Q: The target is FlgN protein from Actinomycetota.

Target sequence: MAYSDVSNILWRERQLLELLQFKLEVEQSLLATGRTRWLSHATREIEMLIDEVKQVELARAFEVSALCREMGVAETPTLKSLVDVLPAPWSGIFEEHRQAFLQATQEIVGLAETNRELLARGYTAAREALAVLGAERVETYGPGGLSVARSGQLTRLLDEVM

Starting binder: DDLFDLLWKIEDLLKVEKDVYELMPPFNDLDEEKEEELEELEEELEELLEEMEELLKELEELEEKEKEEEEEEREERRKKKEERRD

Co-folded model of the target and the binder:
Amino acid sequence: MAYSDVSNILWRERQLLELLQFKLEVEQSLLATGRTRWLSHATREIEMLIDEVKQVELARAFEVSALCREMGVAETPTLKSLVDVLPAPWSGIFEEHRQAFLQATQEIVGLAETNRELLARGYTAAREALAVLGAERVETYGPGGLSVARSGQLTRLLDEVM
Amino acid sequence: DDLFDLLWKIEDLLKVEKDVYELMPPFNDLDEEKEEELEELEEELEELLEEMEELLKELEELEEKEKEEEEEEREERRKKKEERRD
Repeated sequence: MAYSDVSNILWRERQLLELLQFKLEVEQSLLATGRTRWLSHATREIEMLIDEVKQVELARAFEVSALCREMGVAETPTLKSLVDVLPAPWSGIFEEHRQAFLQATQEIVGLAETNRELLARGYTAAREALAVLGAERVETYGPGGLSVARSGQLTRLLDEVM
Repeated sequence: DDLFDLLWKIEDLLKVEKDVYELMPPFNDLDEEKEEELEELEEELEELLEEMEELLKELEELEEKEKEEEEEEREERRKKKEERRD
């Protein structure tokens, strides 16, 4: 009974992490192709999903602590240490959960690393654009027309970098 | 305006990416090498976020100066129009 309750929570968290992988891949694709129109929507969906994962993690912590009390072991285990003390067939079931979490983590880290690099390129482009605006402000006099033309150049530069 | 919009979207994504890293380590029994990798990635993300916040401040200050200059120009035109009526 208690083993099954914890296993169900772990399974739910696995499903949420798999969805998180999908959402991060969508965000990465939007960044890589310069399709910035949908970035805020994609970001909001990830944020809501993270909130849901945090809720499941809280429930997991409660159920794992209860299971550990019933087993007479430390109430704050790692998943690996929990697998080591579980009886068959549950040790095998939880090891499958553990392997799925390790795989999901590896994939999510890879996506996050790529996303950070794309964002760093956007930062570099923005900093260069600001330097151009600063230089033109010192050298040029004439608001309006010049500002419009330079704003257009800046937008094209950012699109090319992204 | 397009630049501000893009930078705000990037900053929101960086904050969400930081939250993603916070989900991964506590229960997953990652080996020591992967934990170090995650810590390095999180530090790099925090540094980029700080740099993005500084850049956004600079852009806001630049836009404020442009708006002040436009307001001064409008007041100058208004002042000239009133003088012509005299």

Every structure and effect on binding here comes from computation, not experiment.

What does E73L do to the binder?

A: The predicted effect is neutral, so the starting design remains the current lead. Binder E73, on helix 2, only grazes target P143, and leucine finds no lasting partner.

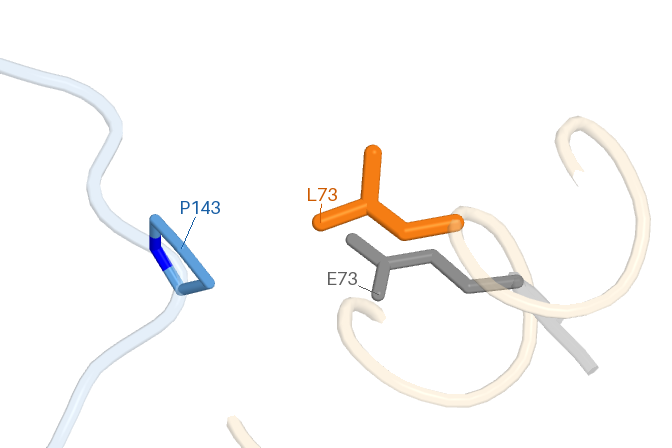
E73L near target P143, with the old side chain gray, the new one orange and target residues blue. Throughout, dashed lines are the polar contacts of just the one model drawn; the description keeps to bonds found in a majority of the models.

Q: What about E44K?

A: It makes no real predicted difference and is not kept. A helix 2 salt bridge to target R116 gives way to neighboring positive charges, although side-chain contact persists. That bridge seems dispensable here.

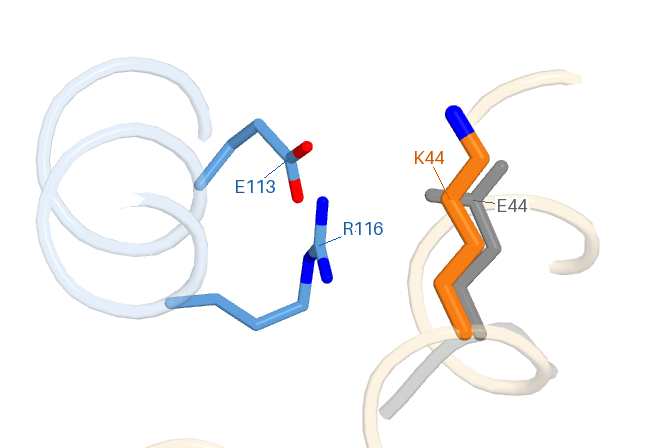
E44K with target E113 and R116.

Q: And V16W+L30D+L48W?

A: The predicted effect is negative. In the current lead, binder V16 touches target T43 and I46, L30 touches target T105, and L48 meets target A120 and Y123. Added bulk or charge may disrupt these patches, but this design cannot be placed reliably.

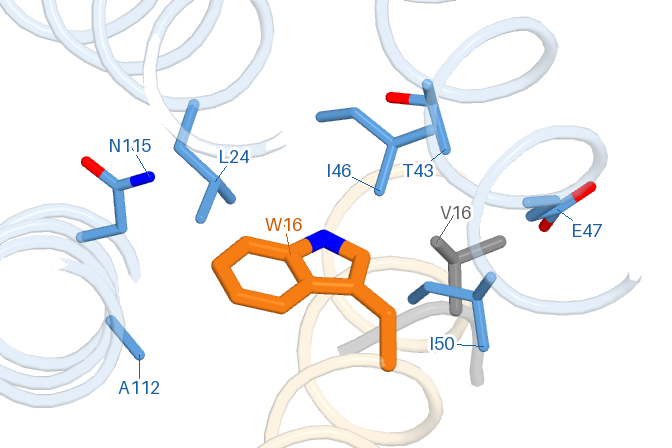
V16W with target T43, I46, E47 and I50.

Q: How does K65R fare?

A: Its predicted effect is negligible, and the current lead stands. Neither positive side chain holds a target contact from this spot on helix 2.

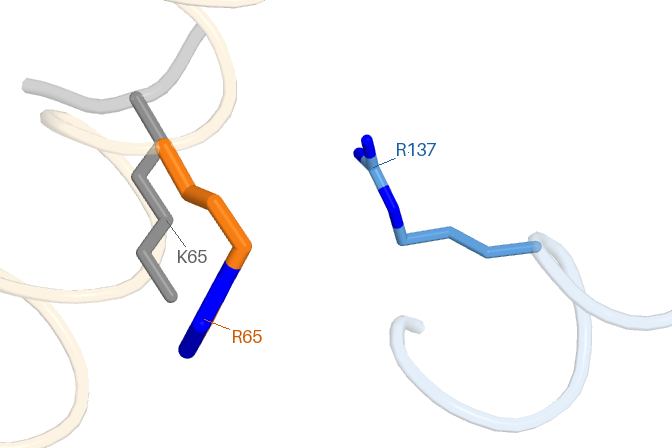
K65R near target R137.

Q: What happens with V16L+V20D?

A: The predicted effect is strongly negative, with no dependable binding arrangement. Both valines lie on helix 1, V16 against target T43 and I46, and V20 brushing target I50 and I108. Aspartate probably suits those oily surroundings poorly, though leucine's extra bulk could also matter.

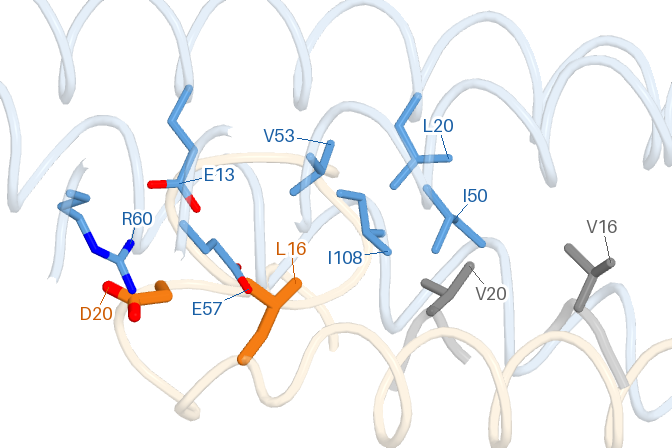
V16L+V20D laid onto the earlier pose, with target L20, I50 and I108.

Q: What about D19R+K34F?

A: This pair has a positive predicted effect and becomes the current lead. On helix 1, arginine keeps aspartate's contact with target I50 and adds a salt bridge to target D51, despite approaching the positive target K54. On helix 2, lysine only skimmed target Q106, whereas phenylalanine rests against target T105, Q106 and V109. Either the charge pairing or the broader nonpolar contact could be responsible.

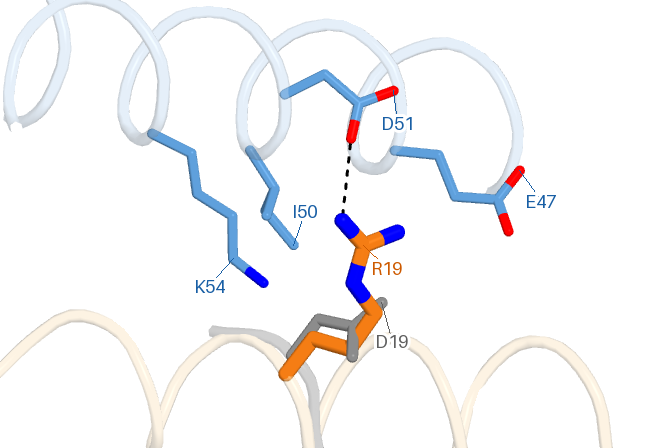
D19R with target E47, I50, D51 and K54.

Q: How about L23R+F27Y+N28W?

A: These loop swaps are negative in the predictions. Arginine loses leucine's contact with target V53 and sits near the like-charged target K54. Binder F27 had nestled among target R60, V64, T78 and L79, hydrogen-bonding backbone to backbone with the last; tyrosine merely grazes R60. Tryptophan, replacing a loosely engaged asparagine, takes over part of that site, apparently without making up the losses.

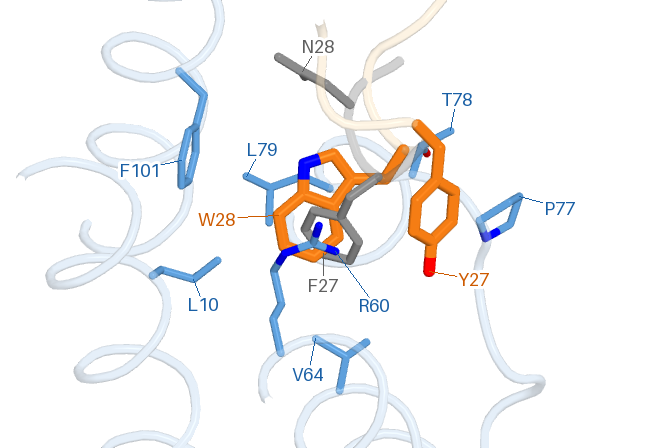
F27Y+N28W with target R60, V64, T78 and L79.

Q: And V20P+E44K?

A: The predicted effect is negative, and the binder's placement is uncertain. Binder V20 lay lightly against target I50 and I108, while E44 paired with target R116. Since E44K alone was neutral in the starting design, suspicion falls on proline, which can distort a helix.

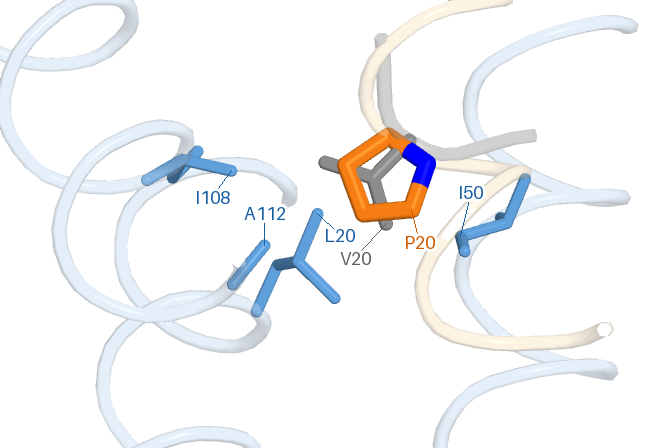
V20P with target L20, I50, I108 and A112.

Q: What does Y21Q+E22N+F27T do?

A: Its predicted effect is sharply negative, leaving no trustworthy model of the complex. It removes the binder's Y21 ring from target V109 and A112, its F27 ring from the site around target L79, and a marginal contact between its E22 and target K54. Smaller polar residues plausibly cannot replace the rings.

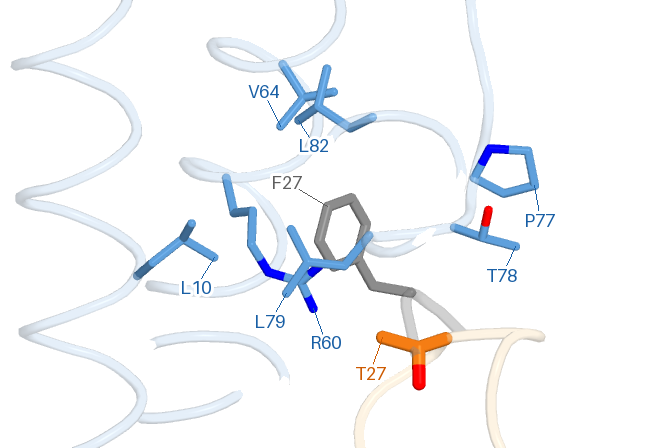
F27T with target R60, V64, T78 and L79.

Q: What about D2K?

A: The predicted effect is negative. Aspartate at the start of helix 1 sat near the like-charged target D159, and lysine has no stable partner. Binder L14 also loses touch with target R116, but the contacts do not clearly explain the result.

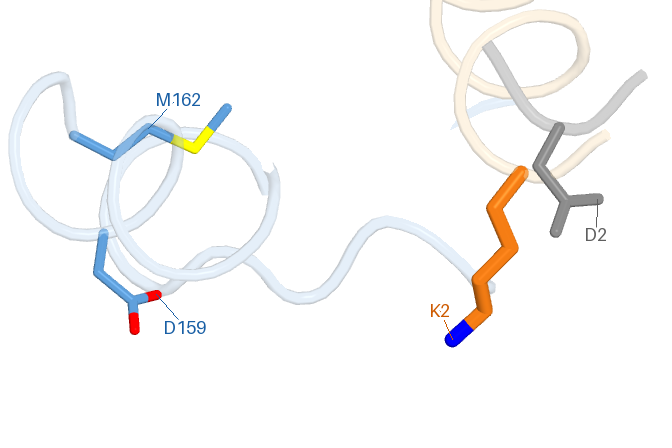
D2K with target D159 and M162.

Q: How does F27Y+L38V+L48A fare?

A: It comes out negative in the predictions. Tyrosine leaves phenylalanine's site and backbone bond for target L17 and F101, hydrogen-bonding to target E13 and E57. Valine retains target V109, while alanine keeps target Y123 but loses A120. The relocated ring or the thinner helix 2 packing may outweigh the new bonds.

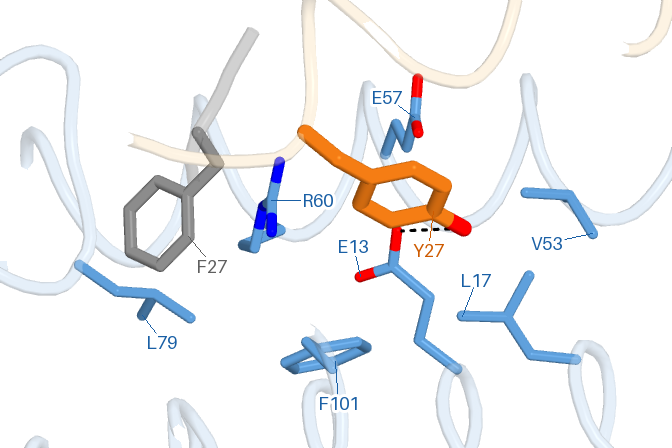
F27Y with target E13, L17, E57 and F101.

Q: And L14E?

A: The predicted effect is strongly negative, and no reliable placement emerges. Binder L14, on helix 1, lay against target R116 and L119. Although glutamate could in principle pair with arginine, this position appears to need a nonpolar side chain.

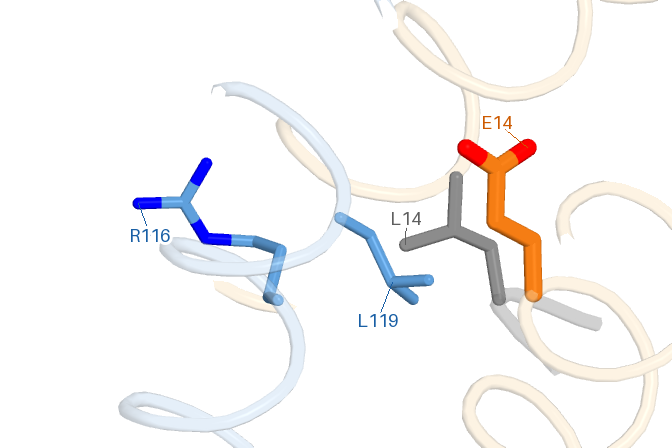
L14E with target R116 and L119.

Q: What happens with D2K+K9Q?

A: Together they have a negative predicted effect. Position 2 again leaves target D159. Binder K9 hydrogen-bonded to the backbone of target T36 and touched target L39, while the shorter glutamine only brushes them. D2K alone was also unfavorable, so K9Q's share is unclear.

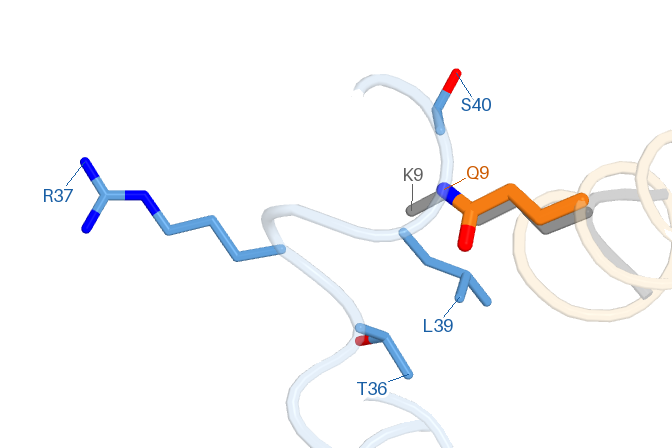
K9Q with target T36, R37, L39 and S40.

Q: What about R19H+M24W+M52I?

A: The predicted effect is positive, making this the current lead. Histidine keeps target I50, shedding both the bridge to target D51 and the repulsion from target K54. In the loop, tryptophan retains methionine's contacts with target T105 and I108 and also reaches target L17 and V109. Isoleucine still meets target Y123, and binder D12 gains a salt bridge to target R44. The larger ring filling a nonpolar patch is a plausible cause, but no design isolates it.

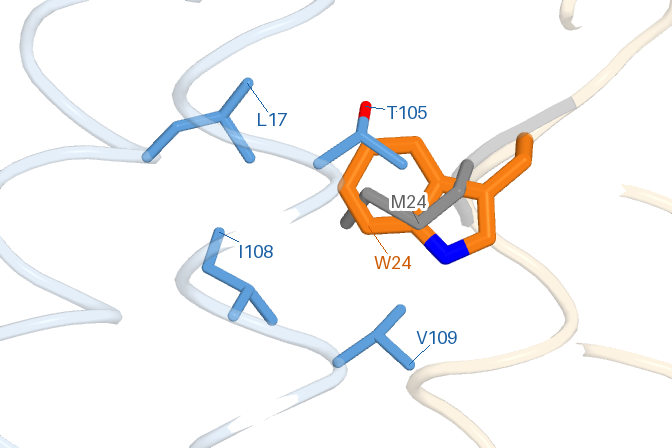
M24W with target L17, T105, I108 and V109.

Q: How about W24H+D29W+E51I?

A: Here the predicted effect is heavily negative, and the binder shifts. Histidine gives up tryptophan's broad contact, just skimming target T105. The new W29 abandons aspartate's partners, target T78 and K80, for target L10, R60 and L79, while binder F27 loses the first two of those. Isoleucine drops glutamate's contact with target Y123. The loop's rings may be competing for one site.

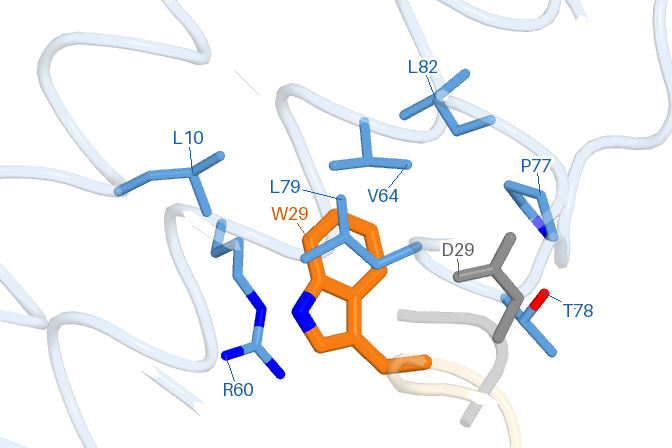
D29W with target L10, R60 and L79, the old binder laid onto the new pose.

Q: What does D12L do?

A: Its predicted effect is strongly negative. Leucine touches target T43 from helix 1 but forfeits aspartate's salt bridge to target R44, and binder E22 loses its bridge to target K54. Charge pairing seems more valuable here than nonpolar contact.

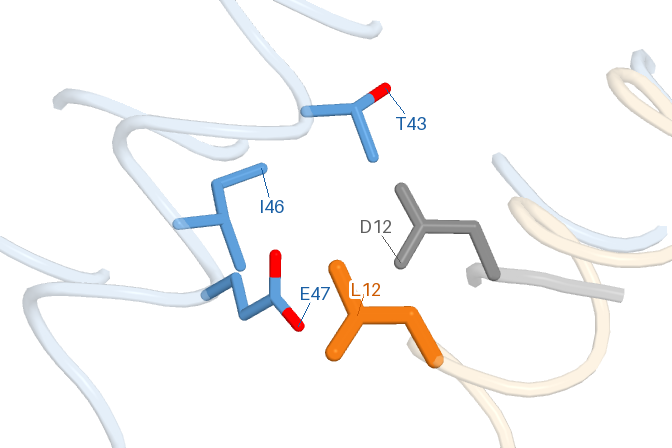
D12L with target T43, I46 and E47, the old binder laid onto the new pose.

Q: And E17L?

A: The predicted effect is positive, and this design becomes the current lead. Glutamate on helix 1 touched target L24 and hydrogen-bonded to target N115. Leucine gives up that bond but lies against target A112 and N115, while binder V20 and Y21 also settle onto A112. Removing a charge from this largely nonpolar patch probably allows a snugger fit.

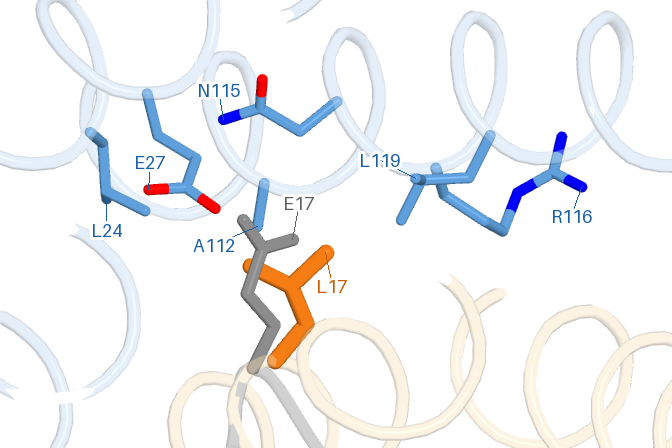
E17L with target L24, A112, N115 and L119.

Q: Which design is best overall?

A: The one carrying E17L+D19H+M24W+K34F+M52I, whose predicted effect relative to the start is strongly positive, with a confidently modelled interface.

Final binder: DDLFDLLWKIEDLLKVLKHVYELWPPFNDLDEEFEEELEELEEELEELLEEIEELLKELEELEEKEKEEEEEEREERRKKKEERRD

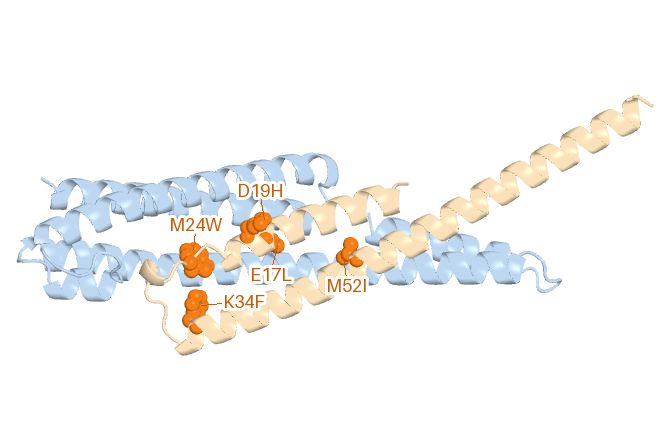
The final complex, with the target pale blue, the binder pale orange and side chains that differ from the start as orange spheres.

Q: What does this target want from a binder?

A: The predictions favor a nonpolar face on helix 1, with binder L14 against target L119 and binder L17 against target A112. Single swaps support leucine over glutamate at both positions. They also support an acidic binder residue at 12, facing target R44.

Evidence from combined swaps is less direct. It favors large rings at binder positions 24 and 34, covering target T105 and V109, phenylalanine at 27 beside target L79, and valines at 16 and 20. On helix 2, binder L48, I52 and L55 supply nonpolar contact with target Y123.

The predictions argue against charge in the nonpolar face and lysine at binder position 2 and, more tentatively, against proline within helix 1, replacing F27, or tryptophan at 28 or 29 crowding its site. The swaps at binder positions 65 and 73, away from the main interface, offer no predicted gain.